Reading a two-helix minibinder against RaiA, one replacement at a time

Our target was the ribosome-associated translation inhibitor RaiA from Candidate Phyla bacteria, and our binder was a 72-residue minibinder.

Target sequence: MQIHIKGTNLELTDAIKNYAHEKISSLEKFYDGVLIARVEVGVTTKHHQKGNIFRAEANLEVPQKYNLRAEAEKEDLYMAINEVKDDLQRQIKKFKEKKRGNFKF
Starting binder sequence: MSEMEILERIKAAIEARFSTLFKYEFEYIQQMRAGGGQPDPEIMKAFNQALNPLIKFLTRVEDRMLELEEEE

Computed backbone of the complex, before any changes:
């Protein structure tokens, strides 16, 4: 899959890019049909009472113009990226089960 | 203790270290940029050199955990 990573109000270090790339690319082990993944990571200013809140969002383009999307906000950017990956993994499982069920009939 | 249980502990330890280093890297960059300057390139290199091997380590641990699940 082709992976694009963008930062918003957050400087993209090599480590952030590598971590996001590794986590999102791991989804290929569950479904190899993802064409493009667009990842955005950043810091939000919504809730400053506890310090910074980090946001991750990813959009997966799969065949026939279907898109899978997830987002998360956490006090730790790596936790946010992990939650997005886990959400997309759950969506991939549901997407594959729907295809399998359709073929059984 | 099973291999899977040991790998889960290793994964948690790697993740905790990664979160700590990211927090301090983020704070350092924020402070340098707020002062109108830039982060010292050698300090940024040191952060990357500390973090990137942890990413590779985490990836191999997770791959091994997946292999164990497939062996069952």
């Amino acid at each position: 899959m082709q992976i694009h990573i963008k930062g918003t109000n957050l400087e993209l270090t090599d480590a952030i890019k590598n971590y996001a790339h590794e986590k999102i690319s791991s989804l290929e082990k569950f479904y190899d049909g993802v064409l493009i993944a667009r990842v955005e990571v950043g810091v939000t200013t919504k809730h400053h009472q506890k310090g910074n809140i980090f946001r991750a969002e990813a959009n997966l383009e799969v065949p026939q113009k279907y898109n899978l999307r997830a987002e998360a906000e956490k006090e730790d950017l790596y936790m946010a990226i992990n939650e997005v990956k886990d959400d997309l993994q759950r969506q991939i499982k549901k997407f594959k089960e729907k295809k399998r069920g359709n073929f059984k009939f | 203790m099973s291999e899977m249980e040991i790998l889960e502990r290793i994964k948690a330890a790697i993740e905790a270290r990664f979160s700590t280093l990211f927090k301090y890297e983020f704070e350092y960059i924020q402070q340098m940029r707020a002062g109108g300057g830039q982060p010292d390139p050698e300090i940024m290199k040191a952060f990357n050199q500390a973090l990137n091997p942890l990413i590779k380590f985490l990836t191999r641990v997770e791959d091994r955990m997946l292999e164990l699940e497939e062996e069952e």

Every structure and every change in affinity in this talk was computed, by a model judging predicted interfaces, and nothing was measured at the bench. RaiA-family proteins are known for binding the ribosome and damping translation.

Let us look at the site first. On the target, it was built mostly from two helices, one carrying Asp14, Ala15, Ile16, Asn18, Tyr19, Glu22 and Lys23, the other carrying Tyr78 and Met79. Strand residues Val43 and Phe54 added a greasy patch, and the loops supplied Leu10, Glu11, Thr13, Asn52, Glu75 and Asp76. So the surface mixed oily ground with acidic spots, plus two lysines, Lys23 and Lys29.

The binder met it with two helices. On helix 1, Phe18 lay against the target's Tyr19 and Tyr78, Phe22 reached Ile16, Phe54, Leu77 and Tyr78, and Phe26 sat among Leu10, Val43, Asn52 and Phe54. Ser19 hydrogen-bonded to Asp76, and Arg33 formed a salt bridge with Glu11. On helix 2, Leu51 and Ile55 covered the Ala15 side of the site, Asn52 hydrogen-bonded to Asn18, and Glu62 and Asp63 paired with Lys23 and Lys29. With that picture in mind, try to guess each round before you hear how it went.

1. The first round made I55Y + L58F + E62F, all on binder helix 2. Ile55 had rested against the target's Ala15, Asn18, Tyr19 and Glu22. Leu58 had only grazed Tyr19 and Lys23, and Glu62 had held a salt bridge with Lys23. Predicted affinity decreased greatly, so the starting design remained the running best. The model could not place the three new side chains reliably, which leaves no contacts to read. A likely contributor is that Phe62 has no charge to offer Lys23, but the three replacements cannot be separated.

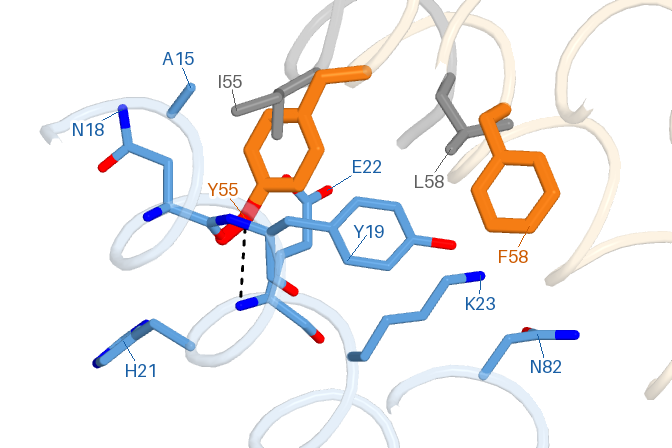
Close-up of I55Y and L58F, with the old side chains in gray, the new ones in orange and the target's residues, including Asn18, Tyr19, Glu22 and Lys23, in blue. Throughout, dashed lines are the polar contacts of just the one model drawn; the text goes by what most predictions agree on, which may be fewer bonds.

2. Next came S19Q + P39K + N48S. Ser19 on helix 1 had hydrogen-bonded to the target's Asp76. Pro39, in the loop between the helices, had no lasting contact with the target, and Asn48 on helix 2 only brushed Thr13, Asp14 and Ala15. Predicted affinity increased, and all three replacements were carried into the running best. Gln19 now lay against Asp76 and Met79, Lys39 formed a salt bridge with Glu11, and Ser48 stayed loosely near Asp14. The new pairing of opposite charges at Glu11 probably helped, though the round does not isolate it.

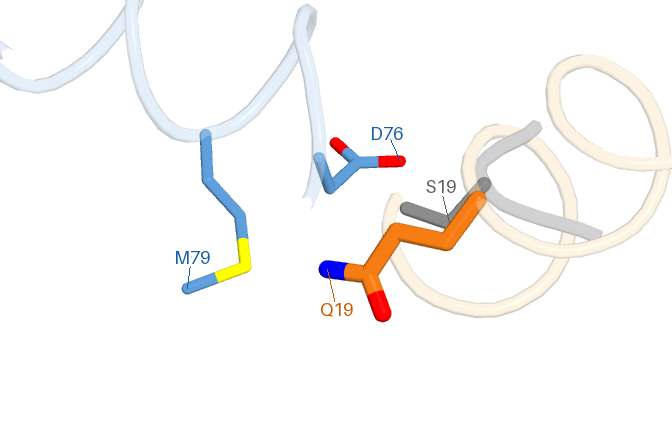
Close-up of S19Q, shown with the target's Asp76 and Met79.

3. Building on that, this round made Q19R + N52L. Gln19 had been touching the target's Asp76 and Met79, while Asn52 on helix 2 had hydrogen-bonded to Asn18. Predicted affinity increased again, and both replacements joined the running best. Arg19 formed a salt bridge with Asp76 and also lay along Tyr78 and Met79. Leu52 gave up the hydrogen bond but still rested on Asn18. Nearby, the binder's Glu15 picked up a hydrogen bond to Tyr78, and Phe22 moved its contact from Phe54 to Ala15. A positive charge beside an acidic residue is a plausible reason for the gain, although Leu52 arrived at the same time.

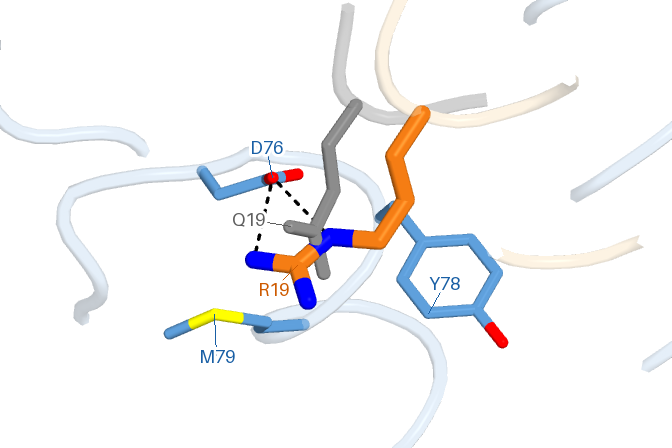
Close-up of Q19R, shown with the target's Asp76, Tyr78 and Met79.

4. Now the same region was altered again, with R19S + K39G + L52Q. Going in, Arg19 held its salt bridge with the target's Asp76 and covered Tyr78 and Met79, Lys39 held Glu11, and Leu52 rested on Asn18. Predicted affinity decreased greatly, and the running best was unchanged. Ser19 kept a hydrogen bond to Asp76, but Gly39 touched nothing steadily and Gln52 was only loosely near Asn18. Glu15 also lost its contacts with Tyr78. Two salt bridges vanished together, which probably accounts for part of the drop, but the shares of the three replacements are unknown.

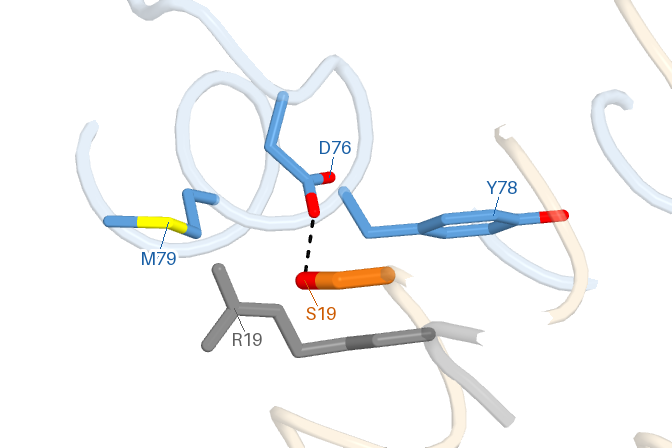
Close-up of R19S, shown with the target's Asp76, Tyr78 and Met79.

5. The round after that tried F22Y + E25W + L52Q. Phe22, in the middle of helix 1, was covering the target's Ala15, Ile16, Leu77 and Tyr78. Glu25, one turn along, hydrogen-bonded to Thr13, and Leu52 lay on Asn18. Predicted affinity decreased greatly, so none of this was kept. No dependable arrangement came back for the new side chains. One possible factor is that Tyr22 brings a polar hydroxyl into a mostly greasy pocket, yet Trp25 or Gln52 could equally have been to blame.

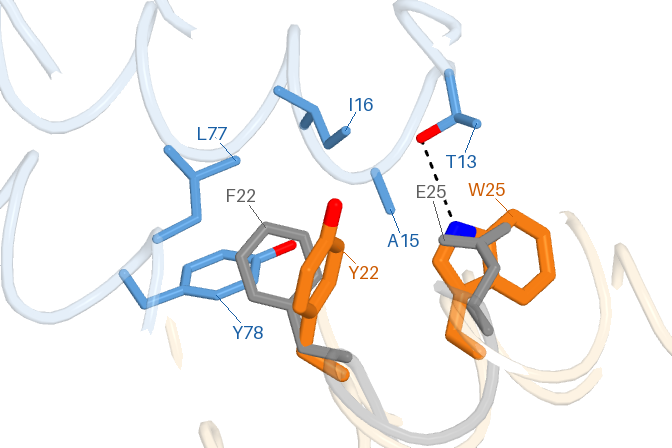
Close-up of F22Y and E25W, shown with the target's Thr13, Ala15, Ile16, Leu77 and Tyr78.

6. Here the replacements were R19H + E25K + K39H. Arg19 was paired with the target's Asp76, Glu25 was hydrogen-bonded to Thr13, and Lys39 was paired with Glu11. The result was a large decrease in predicted affinity, and the running best stood. The model was unsure where any of the three new residues would sit. Histidine usually carries less positive charge than arginine or lysine, so weaker pairing with the acidic residues is a fair guess, with Lys25 as an unresolved third change.

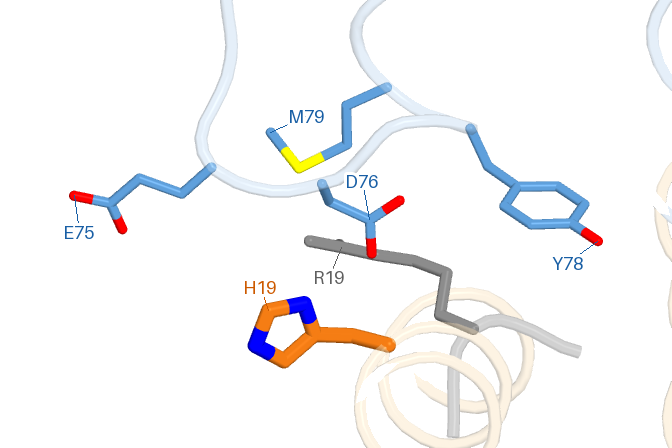
Close-up of R19H, shown with the target's Glu75, Asp76, Tyr78 and Met79.

7. Attention then moved to F26M + L58Y + E62I. Phe26 on helix 1 filled the patch formed by the target's Leu10, Val43, Asn52 and Phe54. Leu58 only skimmed Tyr19 and Lys23, and Glu62 was in its salt bridge with Lys23. Predicted affinity again decreased greatly, and the running best was kept. None of the new side chains could be positioned with confidence. Ile62 cannot pair with a lysine, and Met26 lacks an aromatic ring; either may have mattered, and the round cannot say which.

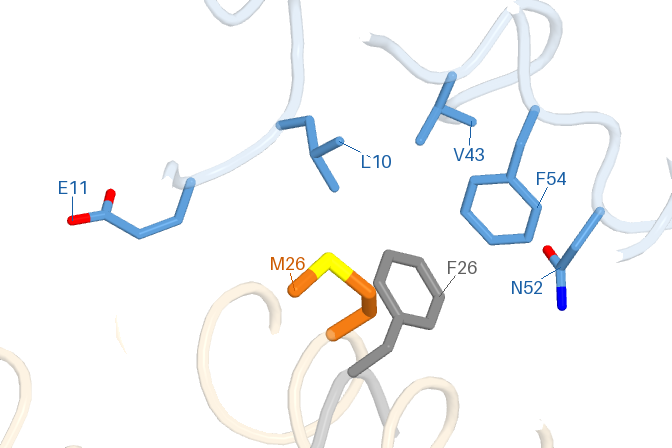
Close-up of F26M, shown with the target's Leu10, Glu11, Val43, Asn52 and Phe54.

8. This one was a single replacement, L51R, so whatever happened belongs to it. Leu51, on helix 2, had been lying against the target's Ala15. Predicted affinity decreased greatly, and Leu51 stayed. With arginine there, the model no longer settled on a trustworthy interface. The likely reason is simple: a long, charged side chain is a poor substitute for a greasy one against a small, nonpolar alanine.

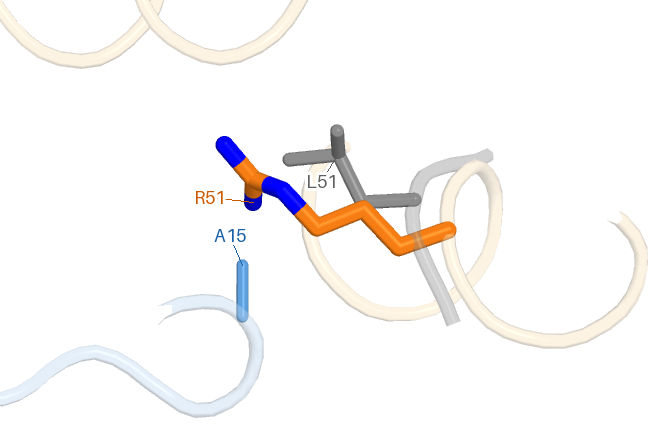
Close-up of L51R, laid onto the earlier design's pose, shown with the target's Ala15.

9. Two tyrosines came next, E15Y + L52Y. Glu15, near the start of helix 1, hydrogen-bonded to the target's Tyr78 and lay against it, while Leu52 on helix 2 rested on Asn18. Predicted affinity decreased greatly, leaving the running best as it was. On paper, Tyr15 looked busy, with hydrogen bonds to Tyr19, Lys23 and Asn82 and contact with Tyr78 and Met79. Tyr52 still touched Asn18. Elsewhere, Arg19 lost Met79, Phe22 lost Ala15, and Glu25 lost its hydrogen bond to Thr13. Perhaps the bulkier residues disturbed their neighbors, but the contacts do not fully explain so large a drop.

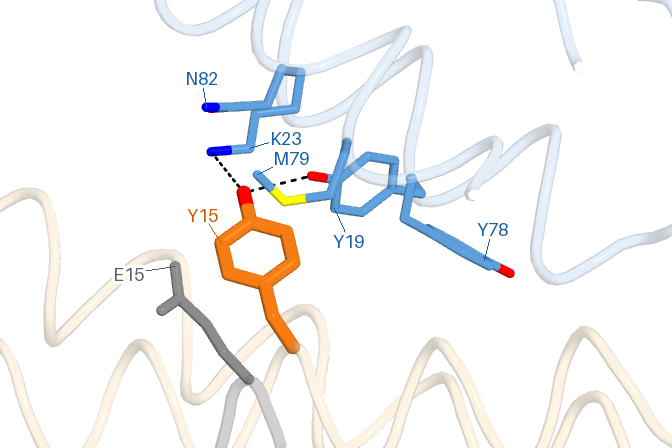
Close-up of E15Y, shown with the target's Tyr19, Lys23, Tyr78, Met79 and Asn82.

10. Glutamine was then placed at two positions, E15Q + I55Q. Glu15 was engaged with the target's Tyr78, and Ile55 on helix 2 was covering Asn18, Tyr19 and Glu22. Predicted affinity decreased, this time plainly rather than drastically, and neither replacement was kept. Gln15 retained both the hydrogen bond and the packing at Tyr78. Gln55 kept its neighbors and added a side-chain hydrogen bond to the backbone of Asn18. The cost may lie in putting a polar side chain where a greasy one had been, at position 55, but that remains a guess with two changes made together.

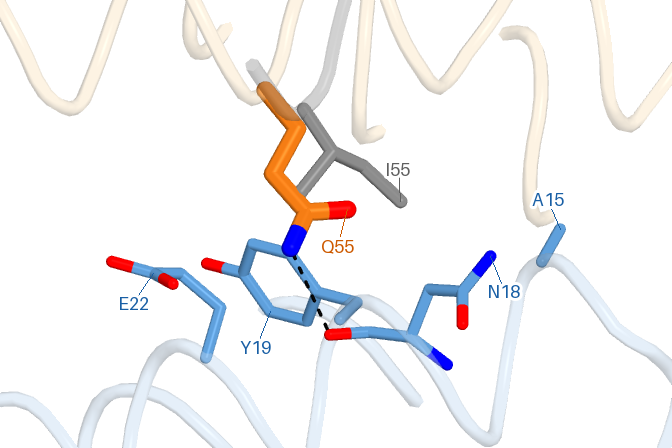
Close-up of I55Q, shown with the target's Ala15, Asn18, Tyr19 and Glu22.

11. The pair E15M + R19F took charge off helix 1. Glu15 had its hydrogen bond to the target's Tyr78, and Arg19 had its salt bridge with Asp76 plus contact with Tyr78 and Met79. Predicted affinity decreased, and the running best held. Met15 lay on Tyr19 and Tyr78, while Phe19 touched only Asp76. Phe22 slid away from Ala15 and Ile16 toward Phe54. Phenylalanine cannot form a salt bridge with Asp76, which probably hurt, though Met15 may have contributed as well.

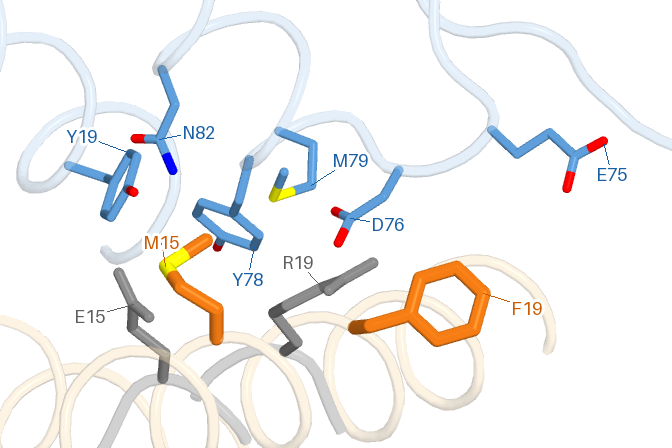
Close-up of E15M and R19F, shown with the target's Tyr19, Asp76, Tyr78 and Met79 among others.

12. Three positions on helix 1 changed at once in E15L + R19V + F22R. Glu15 was bonded to the target's Tyr78, Arg19 to Asp76, and Phe22 was seated on Ala15, Ile16, Leu77 and Tyr78. Predicted affinity decreased greatly, and all three were dropped. The predicted pose was too uncertain to interpret. Arg22 would place a charge in a largely nonpolar pocket, and Val19 would remove one facing an acid; both are reasonable suspects, and neither was isolated.

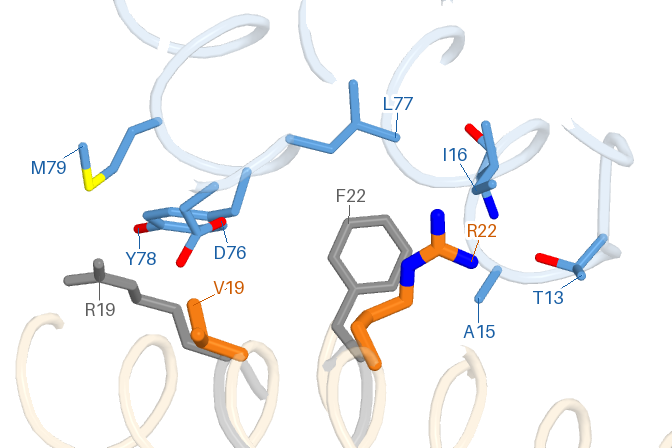
Close-up of R19V and F22R, laid onto the earlier design's pose, shown with the target's Ala15, Ile16, Asp76, Leu77 and Tyr78 among others.

13. Another single replacement followed, F18L. Phe18 on helix 1 had been in contact with the target's Tyr19 and Tyr78. Predicted affinity increased, and Leu18 entered the running best. It now touched only Tyr78, while Phe22 gained contact with Tyr19, and Ser48 lost a hydrogen bond to Asp14. A smaller but still greasy side chain may have let Phe22 settle closer to Tyr19; the contact list alone does not prove it.

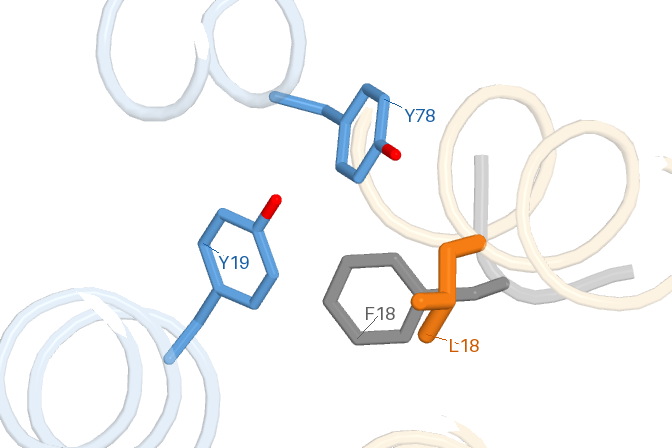
Close-up of F18L, shown with the target's Tyr19 and Tyr78.

14. On that new background came E25I alone. Glu25 had hydrogen-bonded to the target's Thr13 and lain against it. Predicted affinity decreased greatly, so Glu25 remained. Ile25 merely came near Ala15, and contacts were lost around it: Phe22 no longer met Ala15, nor Leu52 Asn18. The simplest inference is that isoleucine's side chain cannot replace the hydrogen bond to Thr13.

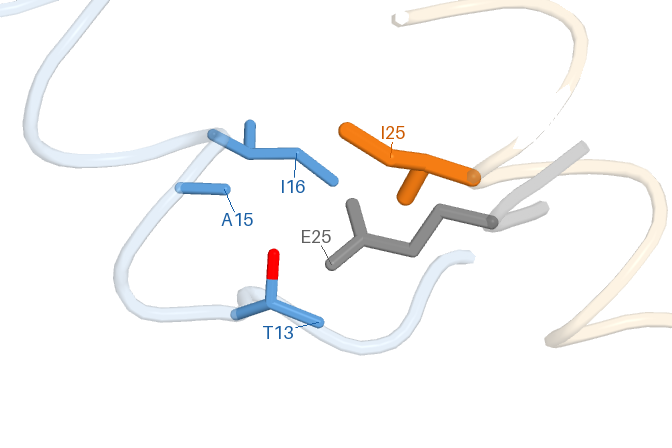
Close-up of E25I, shown with the target's Thr13, Ala15 and Ile16.

15. S48A was a quiet test on helix 2. Ser48 had sat loosely near the target's Asp14. Predicted affinity was essentially unchanged, and the running best kept its serine. Ala48 hovered near Asp14 in much the same way. Since neither residue made a firm contact, the hydroxyl was probably contributing little.

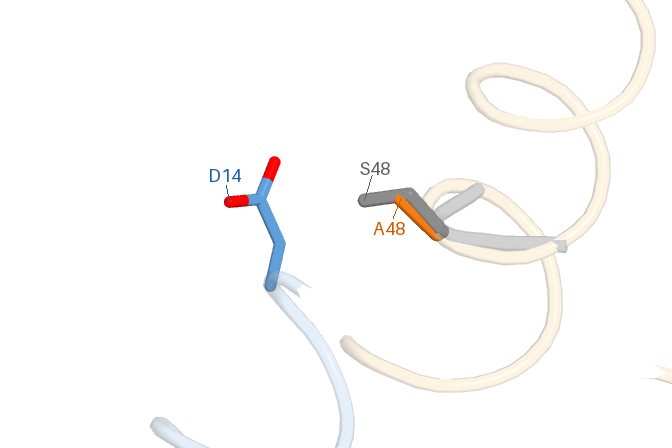
Close-up of S48A, shown with the target's Asp14.

16. Then F22W, alone, at the center of helix 1. Phe22 was now lying against the target's Ala15, Ile16 and Tyr19. Predicted affinity decreased, and phenylalanine was retained. Trp22 touched Ile16, Leu77 and Tyr78 instead, giving up Ala15 and Tyr19. Glu15 lost its hydrogen bond to Tyr78, even as Ser48 gained one to Asp14. Tryptophan is aromatic too, so its larger size is the likelier problem.

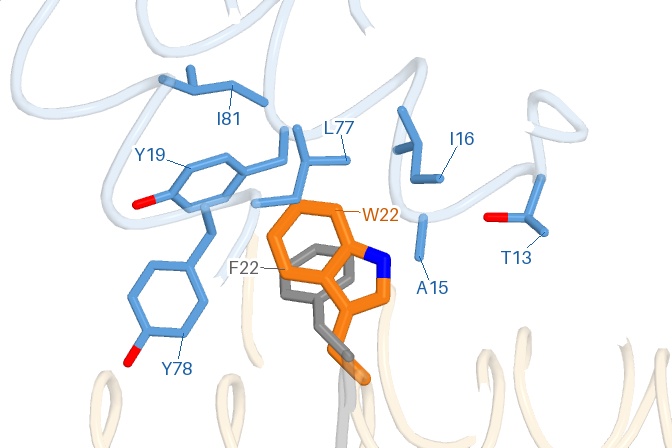
Close-up of F22W, shown with the target's Ala15, Ile16, Tyr19, Leu77 and Tyr78 among others.

17. The last round combined L18A + I29E + R33Y on helix 1. Leu18 was resting on the target's Tyr78, Ile29 only grazed Glu11 and Thr13, and Arg33 had no steady partner by this stage. Predicted affinity decreased greatly, and nothing was carried forward. Ala18 no longer reached the target, Glu29 sat close to Glu11 with the same negative charge, and Tyr33 made no steady contact. Like charges repel, so Glu29 is a natural suspect, but the lost contact at 18 may have counted too.

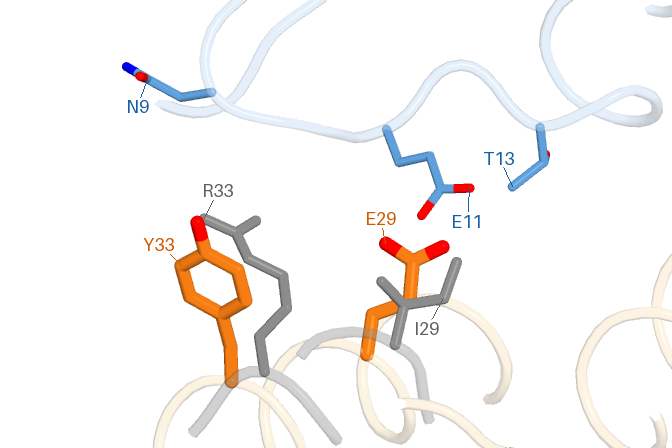
Close-up of I29E and R33Y, shown with the target's Asn9, Glu11 and Thr13.

The overall best was therefore the design from round 13, the start plus F18L + S19R + P39K + N48S + N52L. Compared with the start, its predicted affinity increased greatly.

Final binder sequence: MSEMEILERIKAAIEARLRTLFKYEFEYIQQMRAGGGQKDPEIMKAFSQALLPLIKFLTRVEDRMLELEEEE

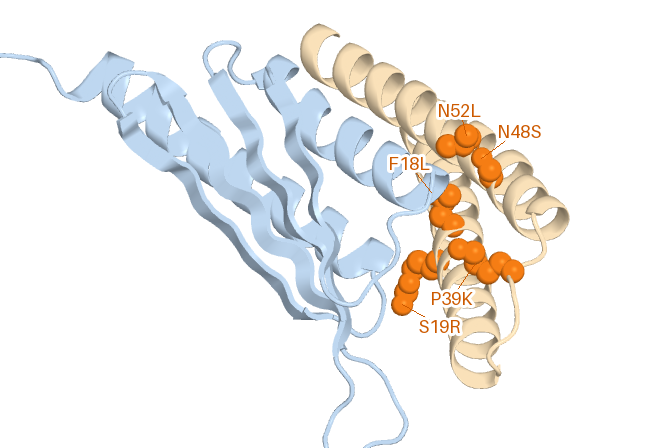
The whole final complex, with the target in pale blue, the binder in pale orange, and the side chains that differ from the start as orange spheres.

So what does this target want from a binder, as far as the predictions go? At the center of helix 1, they favor phenylalanine at 22, against Ala15, Ile16 and Tyr19; tryptophan alone lowered predicted affinity, and mixtures containing tyrosine or arginine did worse still. Phe26 fills the patch around Val43 and Phe54, and its one replacement, methionine, came in a losing mixture. At 18 the predictions favor leucine over phenylalanine, and alanine looks too small, though it was only tried in company.

Facing the acidic loop residues, positive charge is favored: arginine at 19 for Asp76 and Glu75, and lysine at 39 for Glu11. Neither was tested alone, but every later round that replaced them lost ground. Glu25 should stay to meet Thr13, a lesson that E25I supports on its own. Glu15 has a useful hydrogen bond to Tyr78, and all its replacements were in losing mixtures.

On helix 2, keep a greasy side chain at 51, where arginine alone was costly. Leucine at 52 and isoleucine at 55 also look sound, with less certainty. Acidic residues at 62 and 63 suit Lys23 and Lys29, although 63 was never varied. Position 48 appears tolerant of serine or alanine. Above all, the predictions advise against placing charge on the greasy ground, negative charge near Glu11, or extra bulk at 22, and they warn that a longer list of contacts does not guarantee a better binder.